# A helical minibinder against an HD domain-containing protein

A phenylalanine presents its aromatic ring from a helix of the target, an HD domain-containing protein from Desulfovibrionales. The site around it combines nonpolar side chains on helices with glutamates on loops. A 63-residue minibinder meets this surface with two helices.

Target sequence: MKNETLLRIKQESAAVTPDALPSFYTAMSAELASARDTFFSHPMVLRCREDVLPFLNDEFGHGIDHSKKVAIECSALILGEADALGLEQARRLSLLAMLAGLLHDTCRLEGDHATRGADLALLILRDYPLTDEEKQMIADAVRCHEAFSAPAEFDHHGTQLLADALYDADKFRWGPDNFITTLWEICNYQEWTLQQILDKFPAGLEVVASIQNTFRTPAGKIYGPEFIELGLDMGKKIYQIIQAFCRKNDCSGHITA

Starting binder sequence: MTEKEEQIAKYRRLIRKTRKEMKSLRAAKPSASPYIQELIDIMLEWLQKYIDELKEKIEELQK

Structure prediction before any mutation:
């Protein structure tokens, strides 16, 4: 019953699209193309894609698609720093970012997920052709991306950039993607009624808005706020659709055929 | 429903979701490499401890 109502409001909301494609995708097109090439061809990445599959939540087809976007975009953010890093270091660090993106969301259940996700990442990577320091950099980034309230500070610049890029790529999902997929996954996972969704929606928009000025990498600071702005515009329209659906159909569920 | 009853319902929902994930991991295990089978076992232990913690929280609220 509740799942059927959720699917109906999701279907009515599907007409809401972002007003524009986030500028990130055009501005970083070369970096994104390079990252996509690595994602689909690099032997270590192909291995990691297979190894993480059992540990990803695949409800709504969201888990692997989310990890793919974060892996590619995290890598692209690092590649955008190639002038500052030097080409060799940028290529290596962007590979670590791709692995971090694939590994970041393997423990999605509530509770103490940050620590367990980082531990699982180290276990998955134990026989990978990476140094111990590189494995720890990935684990630290995974651990700290889940720490929402305060950014971690690392003495090692590579680790700091990796953690910041992973955070930014993950938070890009709070833009339009949030209102296409993530919102509906949360509503379904929480088993919220239509009235609960309606009551919680304004606070949810405030949470999305709170992300707008938190981006950390140079490219994230430039392009991240637009993701959030586009997402909030979609969210306001979806909220109006939900309100109208509730008035038309009575929030108590008295719907006539 | 009281705030206590709502919290208990939330914990019970989390237990149900965690068991579903454990069932999915058990189903994936036979086709996984020995390398990943070991990690699936570790994850199942972590998820069981999480369930045990949730059950303790429910018991505390029922006292």
């Amino acid at each position: 019953m509740k799942n059927e109502t959720l699917l109906r409001i999701k279907q009515e909301s599907a007409a809401v699209t972002p007003d524009a494609l986030p500028s990130f995708y055009t501005a970083m097109s070369a970096e994104l193309a390079s990252a996509r090439d690595t994602f689909f061809s690099h032997p270590m990445v192909l291995r990691c894609r297979e190894d993480v599959l059992p540990f990803l939540n695949d409800e709504f087809g969201h888990g692997i698609d989310h990890s793919k976007k974060v892996a590619i975009e995290c890598s692209a953010l690092i590649l955008g720093e190639a002038d500052a890093l030097g080409l060799e270091q940028a290529r290596r660090l962007s590979l670590l970012a791709m692995l971090a993106g694939l590994l970041h969301d393997t423990c999605r259940l509530e509770g103490d997920h940050a620590t367990r996700g980082a531990d699982l990442a180290l276990l998955i990577l134990r026989d990978y052709p990476l140094t111990d320091e590189e494995k720890q950099m990935i684990a630290d980034a995974v651990r700290c991306h889940e720490a929402f309230s305060a950014p971690a500070e690392f003495d090692h610049h590579g680790t700091q950039l990796l953690a910041d890029a992973l955070y930014d790529a993950d938070k890009f999902r709070w833009g339009p993607d949030n209102f296409i997929t993530t919102l509906w996954e949360i509503c379904n996972y929480q088993e919220w009624t239509l009235q609960q969704i309606l009551d919680k929606f304004p606070a949810g928009l405030e949470v999305v808005a709170s992300i707008q000025n938190t981006f950390r990498t140079p490219a994230g600071k430039i392009y991240g706020p637009e993701f959030i702005e586009l997402g909030l515009d979609m969210g306001k329209k979806i909220y109006q659709i939900i309100q109208a659906f509730c008035r038309k159909n009575d929030c108590s569920g008295h719907i006539t055929a | 429903m009281t705030e206590k009853e709502e919290q208990i319902a939330k914990y019970r929902r989390l237990i149900r979701k965690t068991r579903k994930e454990m069932k999915s991991l058990r189903a994936a295990k036979p086709s996984a490499s020995p390398y990943i089978q070991e990690l699936i076992d570790i994850m199942l232990e972590w998820l069981q401890k999480y369930i045990d913690e949730l059950k303790e929280k429910i018991e505390e609220l029922q006292k």

All structures and binding effects described here are computed, and none has been measured.

At the outset, the binder's Leu25, Ile36, Ile40 and Met43 surround that ring, the target's Phe55. Binder helix 1 also faces the target's Glu59, Glu110 and Glu191, while helix 2 runs along its Leu120, Leu123 and Ile124. Each step makes one swap in the parent sequence, meaning the best design so far.

## 1. K20R

The binder's Lys20, in helix 1, forms a salt bridge with the target's Glu59. With arginine in its place, the variant is predicted to bind about as strongly as the parent sequence.

Arg20 loses the bridge and lies near a like charge, the target's Lys2, while the binder's Lys17 gains a hydrogen bond to the backbone of the target's Tyr189. The bridge may simply contribute little. Lys20 stays.

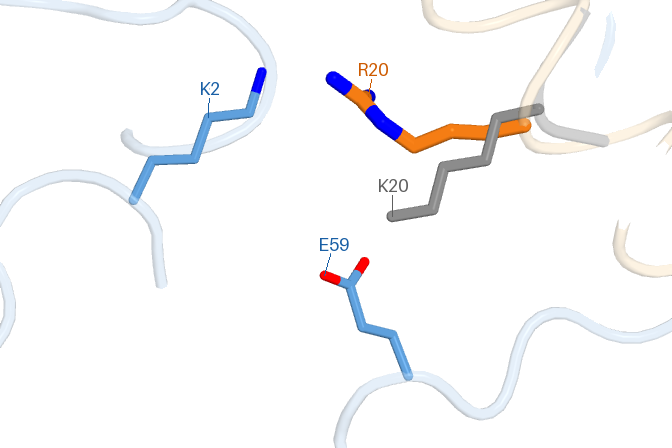
The K20R swap beside the target's Lys2 and Glu59, with the old side chain gray, the new one orange and target residues blue. Dashes in these pictures mark polar contacts in a single prediction; the discussion ignores those that don't recur across predictions.

## 2. L14N

Leu14, in binder helix 1, rests against the target's Glu110. Per the model, swapping it for asparagine moves binding neither up nor down.

The new amide hydrogen-bonds to Glu110, so a polar contact replaces a packing contact, apparently at even value. The swap is not kept.

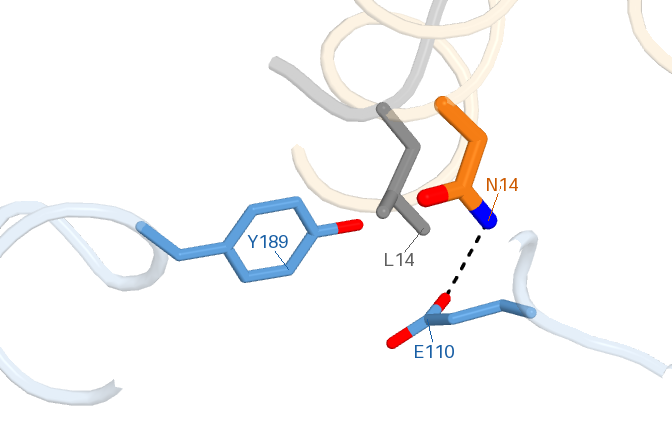
The L14N swap with the target's Glu110 and Tyr189.

## 3. K10R

A turn earlier in helix 1, the binder's Lys10 only grazes the target's Glu110. The K10R variant's affinity is estimated to be close to that of the parent sequence.

Arg10 finds no lasting partner, although the binder's Ile40 picks up contact with the target's Pro54. Exchanging one positive side chain for another at the rim probably changes little, and Lys10 remains.

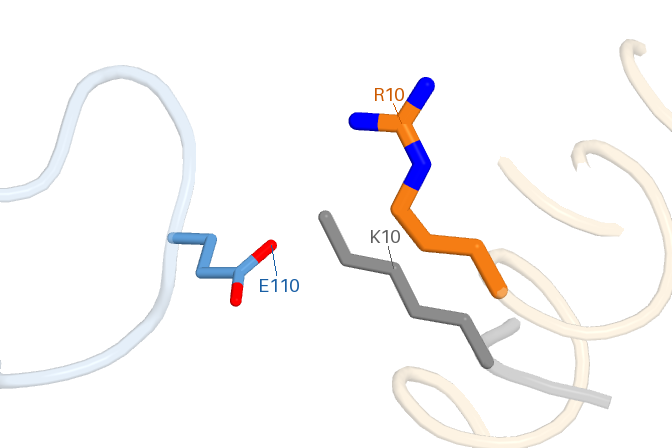
The K10R swap with the target's Glu110.

## 4. Y50F

Tyr50, in binder helix 2, hydrogen-bonds to the backbone of the target's Glu110. The Y50F variant, which lacks the hydroxyl, is expected to keep the affinity of the parent sequence.

The phenylalanine ring lies against the target's Leu109 and Glu110. That packing may offset the lost bond, or the bond may be worth little. Tyr50 is retained.

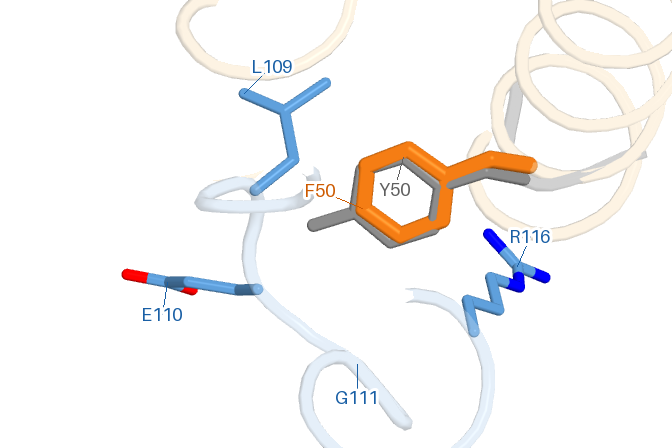
The Y50F swap with the target's Leu109, Glu110, Gly111 and Arg116.

## 5. K17A

The binder's Lys17, in helix 1, leans on the target's Tyr189 and forms a salt bridge with its Glu191. Trimmed to alanine, the variant is predicted to bind more strongly than the parent sequence.

Ala17 touches the target's Leu109, and contact with the target's Glu110 passes from the binder's Leu14 to its Leu47. Perhaps the small, helix-favoring residue lets the binder settle better, while its Arg13 and Arg16 already attend to Glu191. K17A joins the parent sequence.

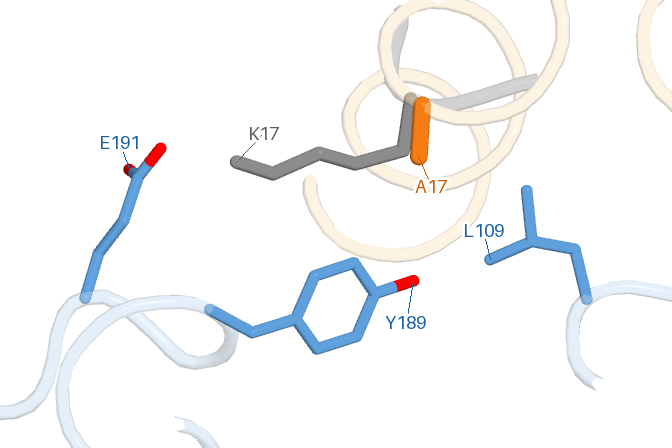
The K17A swap with the target's Leu109, Tyr189 and Glu191.

## 6. Y50M

The binder's Tyr50 now hydrogen-bonds to the backbone of the target's Leu109 and packs against Glu110. Modelled binding after Y50M stays about level with that of the parent sequence.

Met50 merely brushes Leu109, and the binder's Leu47 loses touch with Glu110. Together with Y50F, this suggests that neither the hydroxyl nor the ring is essential. The parent sequence is unchanged.

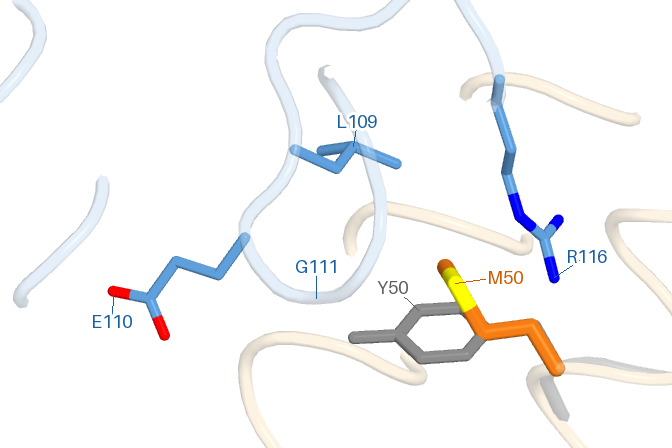
The Y50M swap with the target's Leu109, Glu110, Gly111 and Arg116.

## 7. R13E

Arg13, in binder helix 1, lies against the target's Glu191. With the charge reversed by R13E, affinity is estimated to be far lower than that of the parent sequence.

Glu13 holds no stable contact. The binder's Ala17, Leu25 and Leu47 also lose contacts, though its Ile36 and Met43 gain some. The likely cause is the loss of arginine combined with repulsion from Glu191. Arg13 stays.

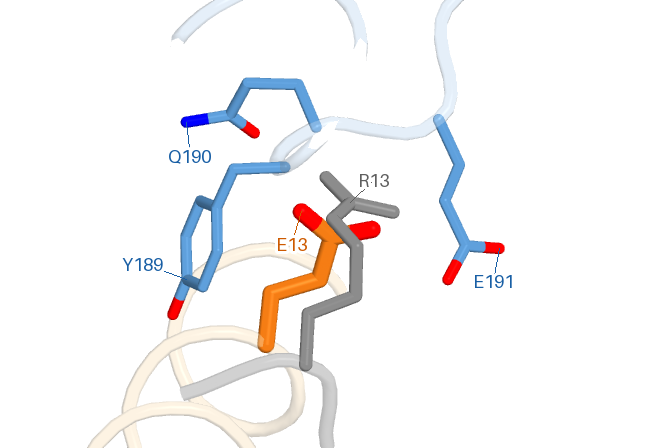
The R13E swap with the target's Tyr189, Gln190 and Glu191.

## 8. R13S

The same binder arginine, resting on the target's Glu191, is swapped for small, uncharged serine. The variant is expected to lose affinity relative to the parent sequence.

Ser13 makes no lasting contact, and the binder's Arg16 loses its salt bridge to Glu191. Among other shifts, the binder's Ala17 leaves the target's Leu109. The drop is plain but smaller than with glutamate, which suggests that arginine helps in its own right and a negative charge does added harm. The swap is discarded.

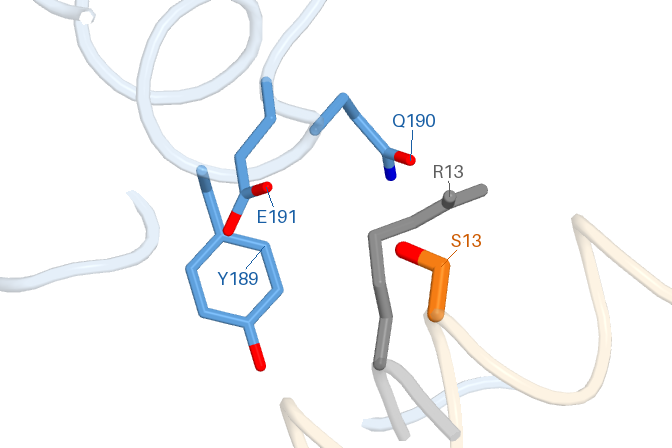
The R13S swap with the target's Tyr189, Gln190 and Glu191.

## 9. K20V

The binder's Lys20 both packs against the target's Glu59 and pairs with its charge. With valine there, the variant is predicted to bind about as strongly as the parent sequence.

Val20 scarcely reaches Glu59. The binder's Ala17 gains contact with the target's Tyr189, and its Leu25 leaves the target's Pro54. As with K20R, the salt bridge seems dispensable, perhaps because water competes for both charges. Lys20 is retained.

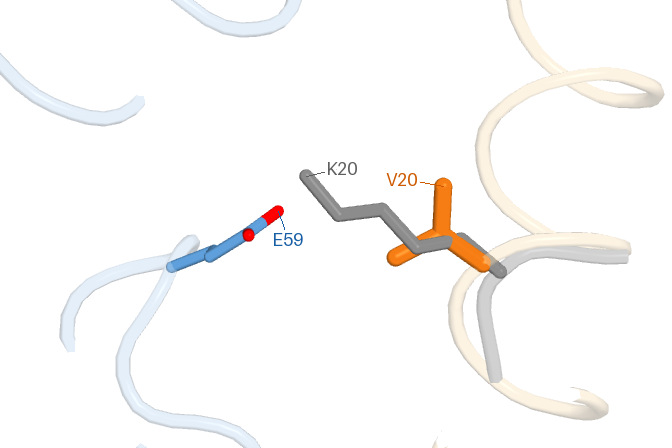
The K20V swap with the target's Glu59.

## 10. I40S

Ile40, in binder helix 2, packs against the target's Pro54 and Phe55. Per the model, swapping it for serine moves binding sharply downward from that of the parent sequence.

Ser40 makes only glancing contact with Phe55. The binder's Tyr35 also trades a hydrogen bond with the target's Arg126 for one with the backbone of Leu123. A small polar residue probably leaves the aromatic ring poorly covered, and serine may weaken the helix as well. Ile40 stays.

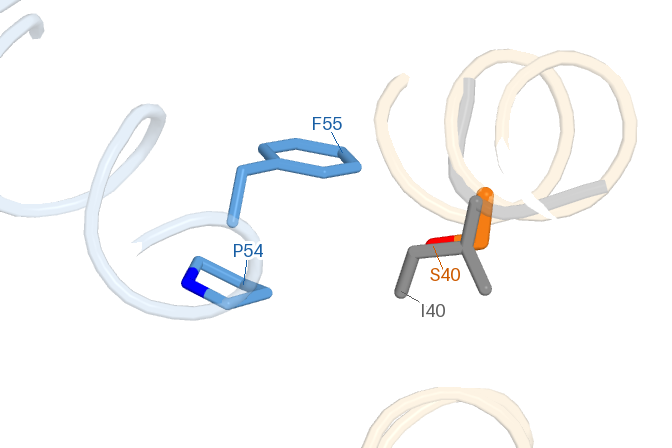
The I40S swap with the target's Pro54 and Phe55.

## 11. K10E

The binder's Lys10 has no stable contact with the target at this stage. The K10E variant's affinity is estimated to be higher than that of the parent sequence.

Glu10 just brushes the target's Gln190, the binder's Ala17 shifts from the target's Leu109 to Tyr189, and its Leu25 leaves Pro54. These contacts do not explain the gain. One possibility is that glutamate, unlike lysine or arginine, steadies the positively charged helix 1 by pairing with the binder's own Arg13. K10E is carried forward.

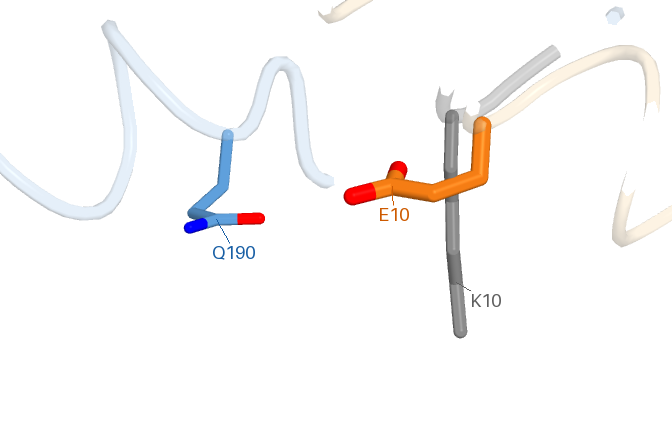
The K10E swap with the target's Gln190.

## 12. K63Q

Lys63, in the loop that ends the binder, makes no lasting contact with the target. The K63Q variant is expected to keep the affinity of the parent sequence.

Gln63 is equally detached, though the binder's Tyr50 gains packing against the target's Leu109. The terminus is probably too remote to matter, and the swap is left out.

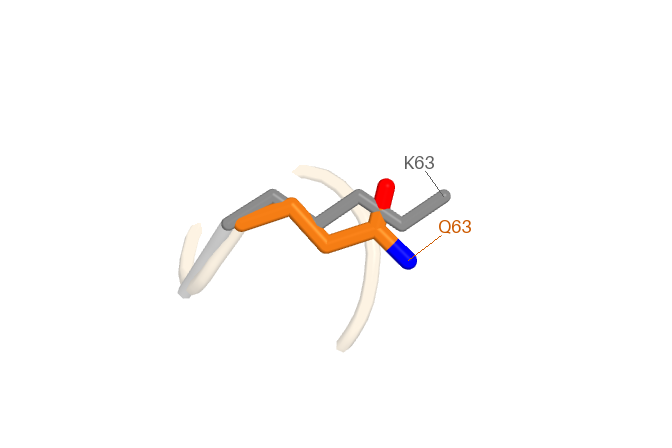
The K63Q swap, with no target residue close enough to be drawn.

## 13. R16Q

Arg16, in binder helix 1, forms a salt bridge with the target's Glu191. With neutral glutamine there, the variant is predicted to bind far less strongly than the parent sequence.

Gln16 has no steady partner, and the binder's Arg13 loses both its contact with Glu191 and its hydrogen bond to the backbone of the target's Tyr189. New packing by the binder's Glu21 and Ile36 does not compensate. Since R13S likewise disturbs Arg16, the arginines appear to hold each other in position. Arg16 stays.

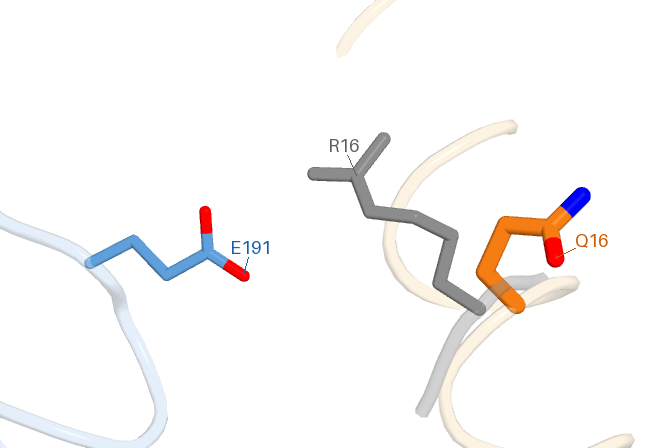
The R16Q swap with the target's Glu191.

## 14. L14M

The binder's Leu14 again rests on the target's Glu110. After a swap to methionine, modelled binding is essentially level with that of the parent sequence.

Met14 keeps no stable contact with the target. Since asparagine is also tolerated, this position seems to contribute little. Leu14 remains.

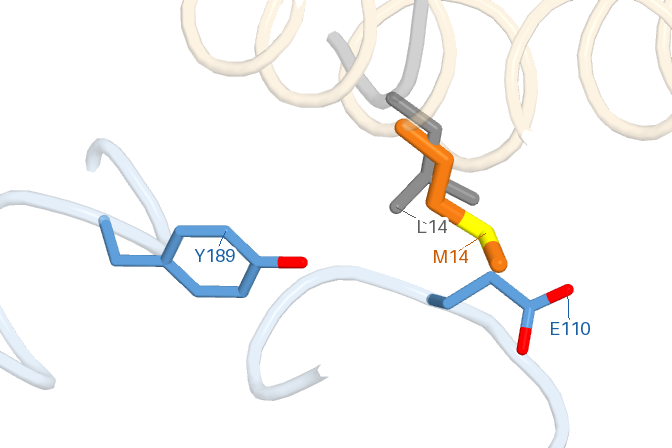
The L14M swap with the target's Glu110 and Tyr189.

## 15. M43K

Met43, in binder helix 2, packs against the target's Phe55 and Cys107. The M43K variant's affinity is estimated to be higher than that of the parent sequence.

Lys43 still lies against Phe55, and now also hydrogen-bonds to the backbone of the target's Thr106 and forms a salt bridge with Glu110. Lysine probably suits this boundary because its hydrocarbon stem covers the ring while its charged tip reaches polar partners. The binder's Glu21 and Leu39 gain packing on the target's Leu109 and Phe55, respectively, although its Lys49 comes near a like charge, the target's Arg116. M43K is kept.

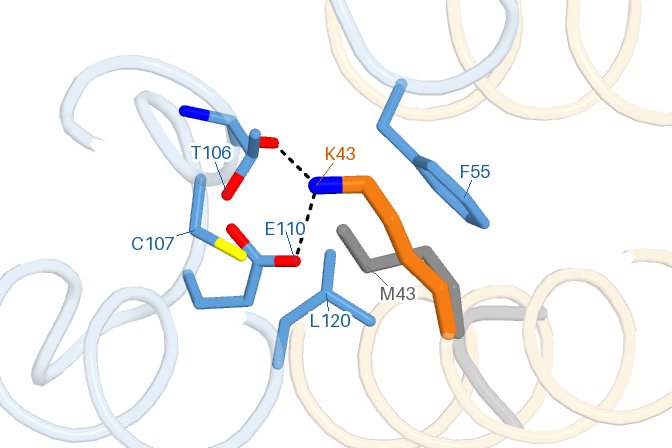
The M43K swap with the target's Phe55, Thr106, Cys107, Glu110 and Leu120.

## The resulting design

The best design combines K17A, K10E and M43K. It is predicted to bind far better than the starting binder, and its interface is modelled with confidence.

Final binder sequence: MTEKEEQIAEYRRLIRATRKEMKSLRAAKPSASPYIQELIDIKLEWLQKYIDELKEKIEELQK

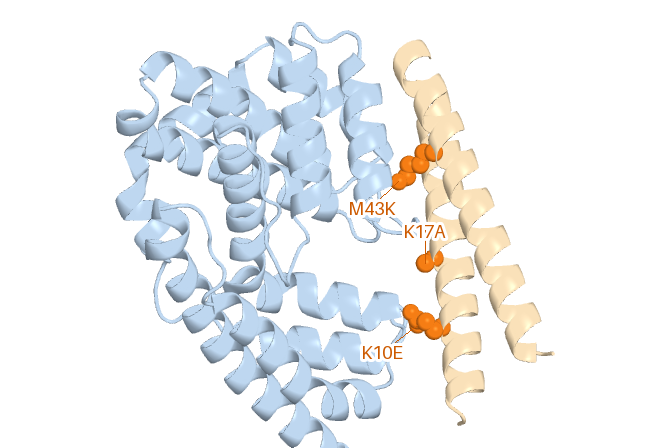
The whole final complex, with the target pale blue, the binder pale orange and side chains that differ from the start shown as orange spheres.

## What the target asks of a binder

The predictions favor nonpolar cover for the target's Phe55, with a bulky side chain such as isoleucine at binder position 40. At position 43 they favor lysine, which combines packing with a salt bridge to the target's Glu110. The binder's Leu25, Ile36, Leu39, Ile42 and Trp46 extend the packing across the target's Phe55, Leu120 and Leu123, and its Tyr35 and Glu38 engage the target's Arg126, though no swap tests these positions.

Near the target's Glu191, the predictions favor arginine at both binder positions 13 and 16, supported by a small residue at 17 and glutamate at 10. Binder positions 14, 20, 50 and 63 tolerate the alternatives tried. The changes to avoid are a small polar residue at 40, loss of either arginine, and especially a negative charge at 13. A salt bridge alone is a poor guide to predicted affinity, since those from binder positions 17 and 20 can be given up while the one from Arg16 appears central.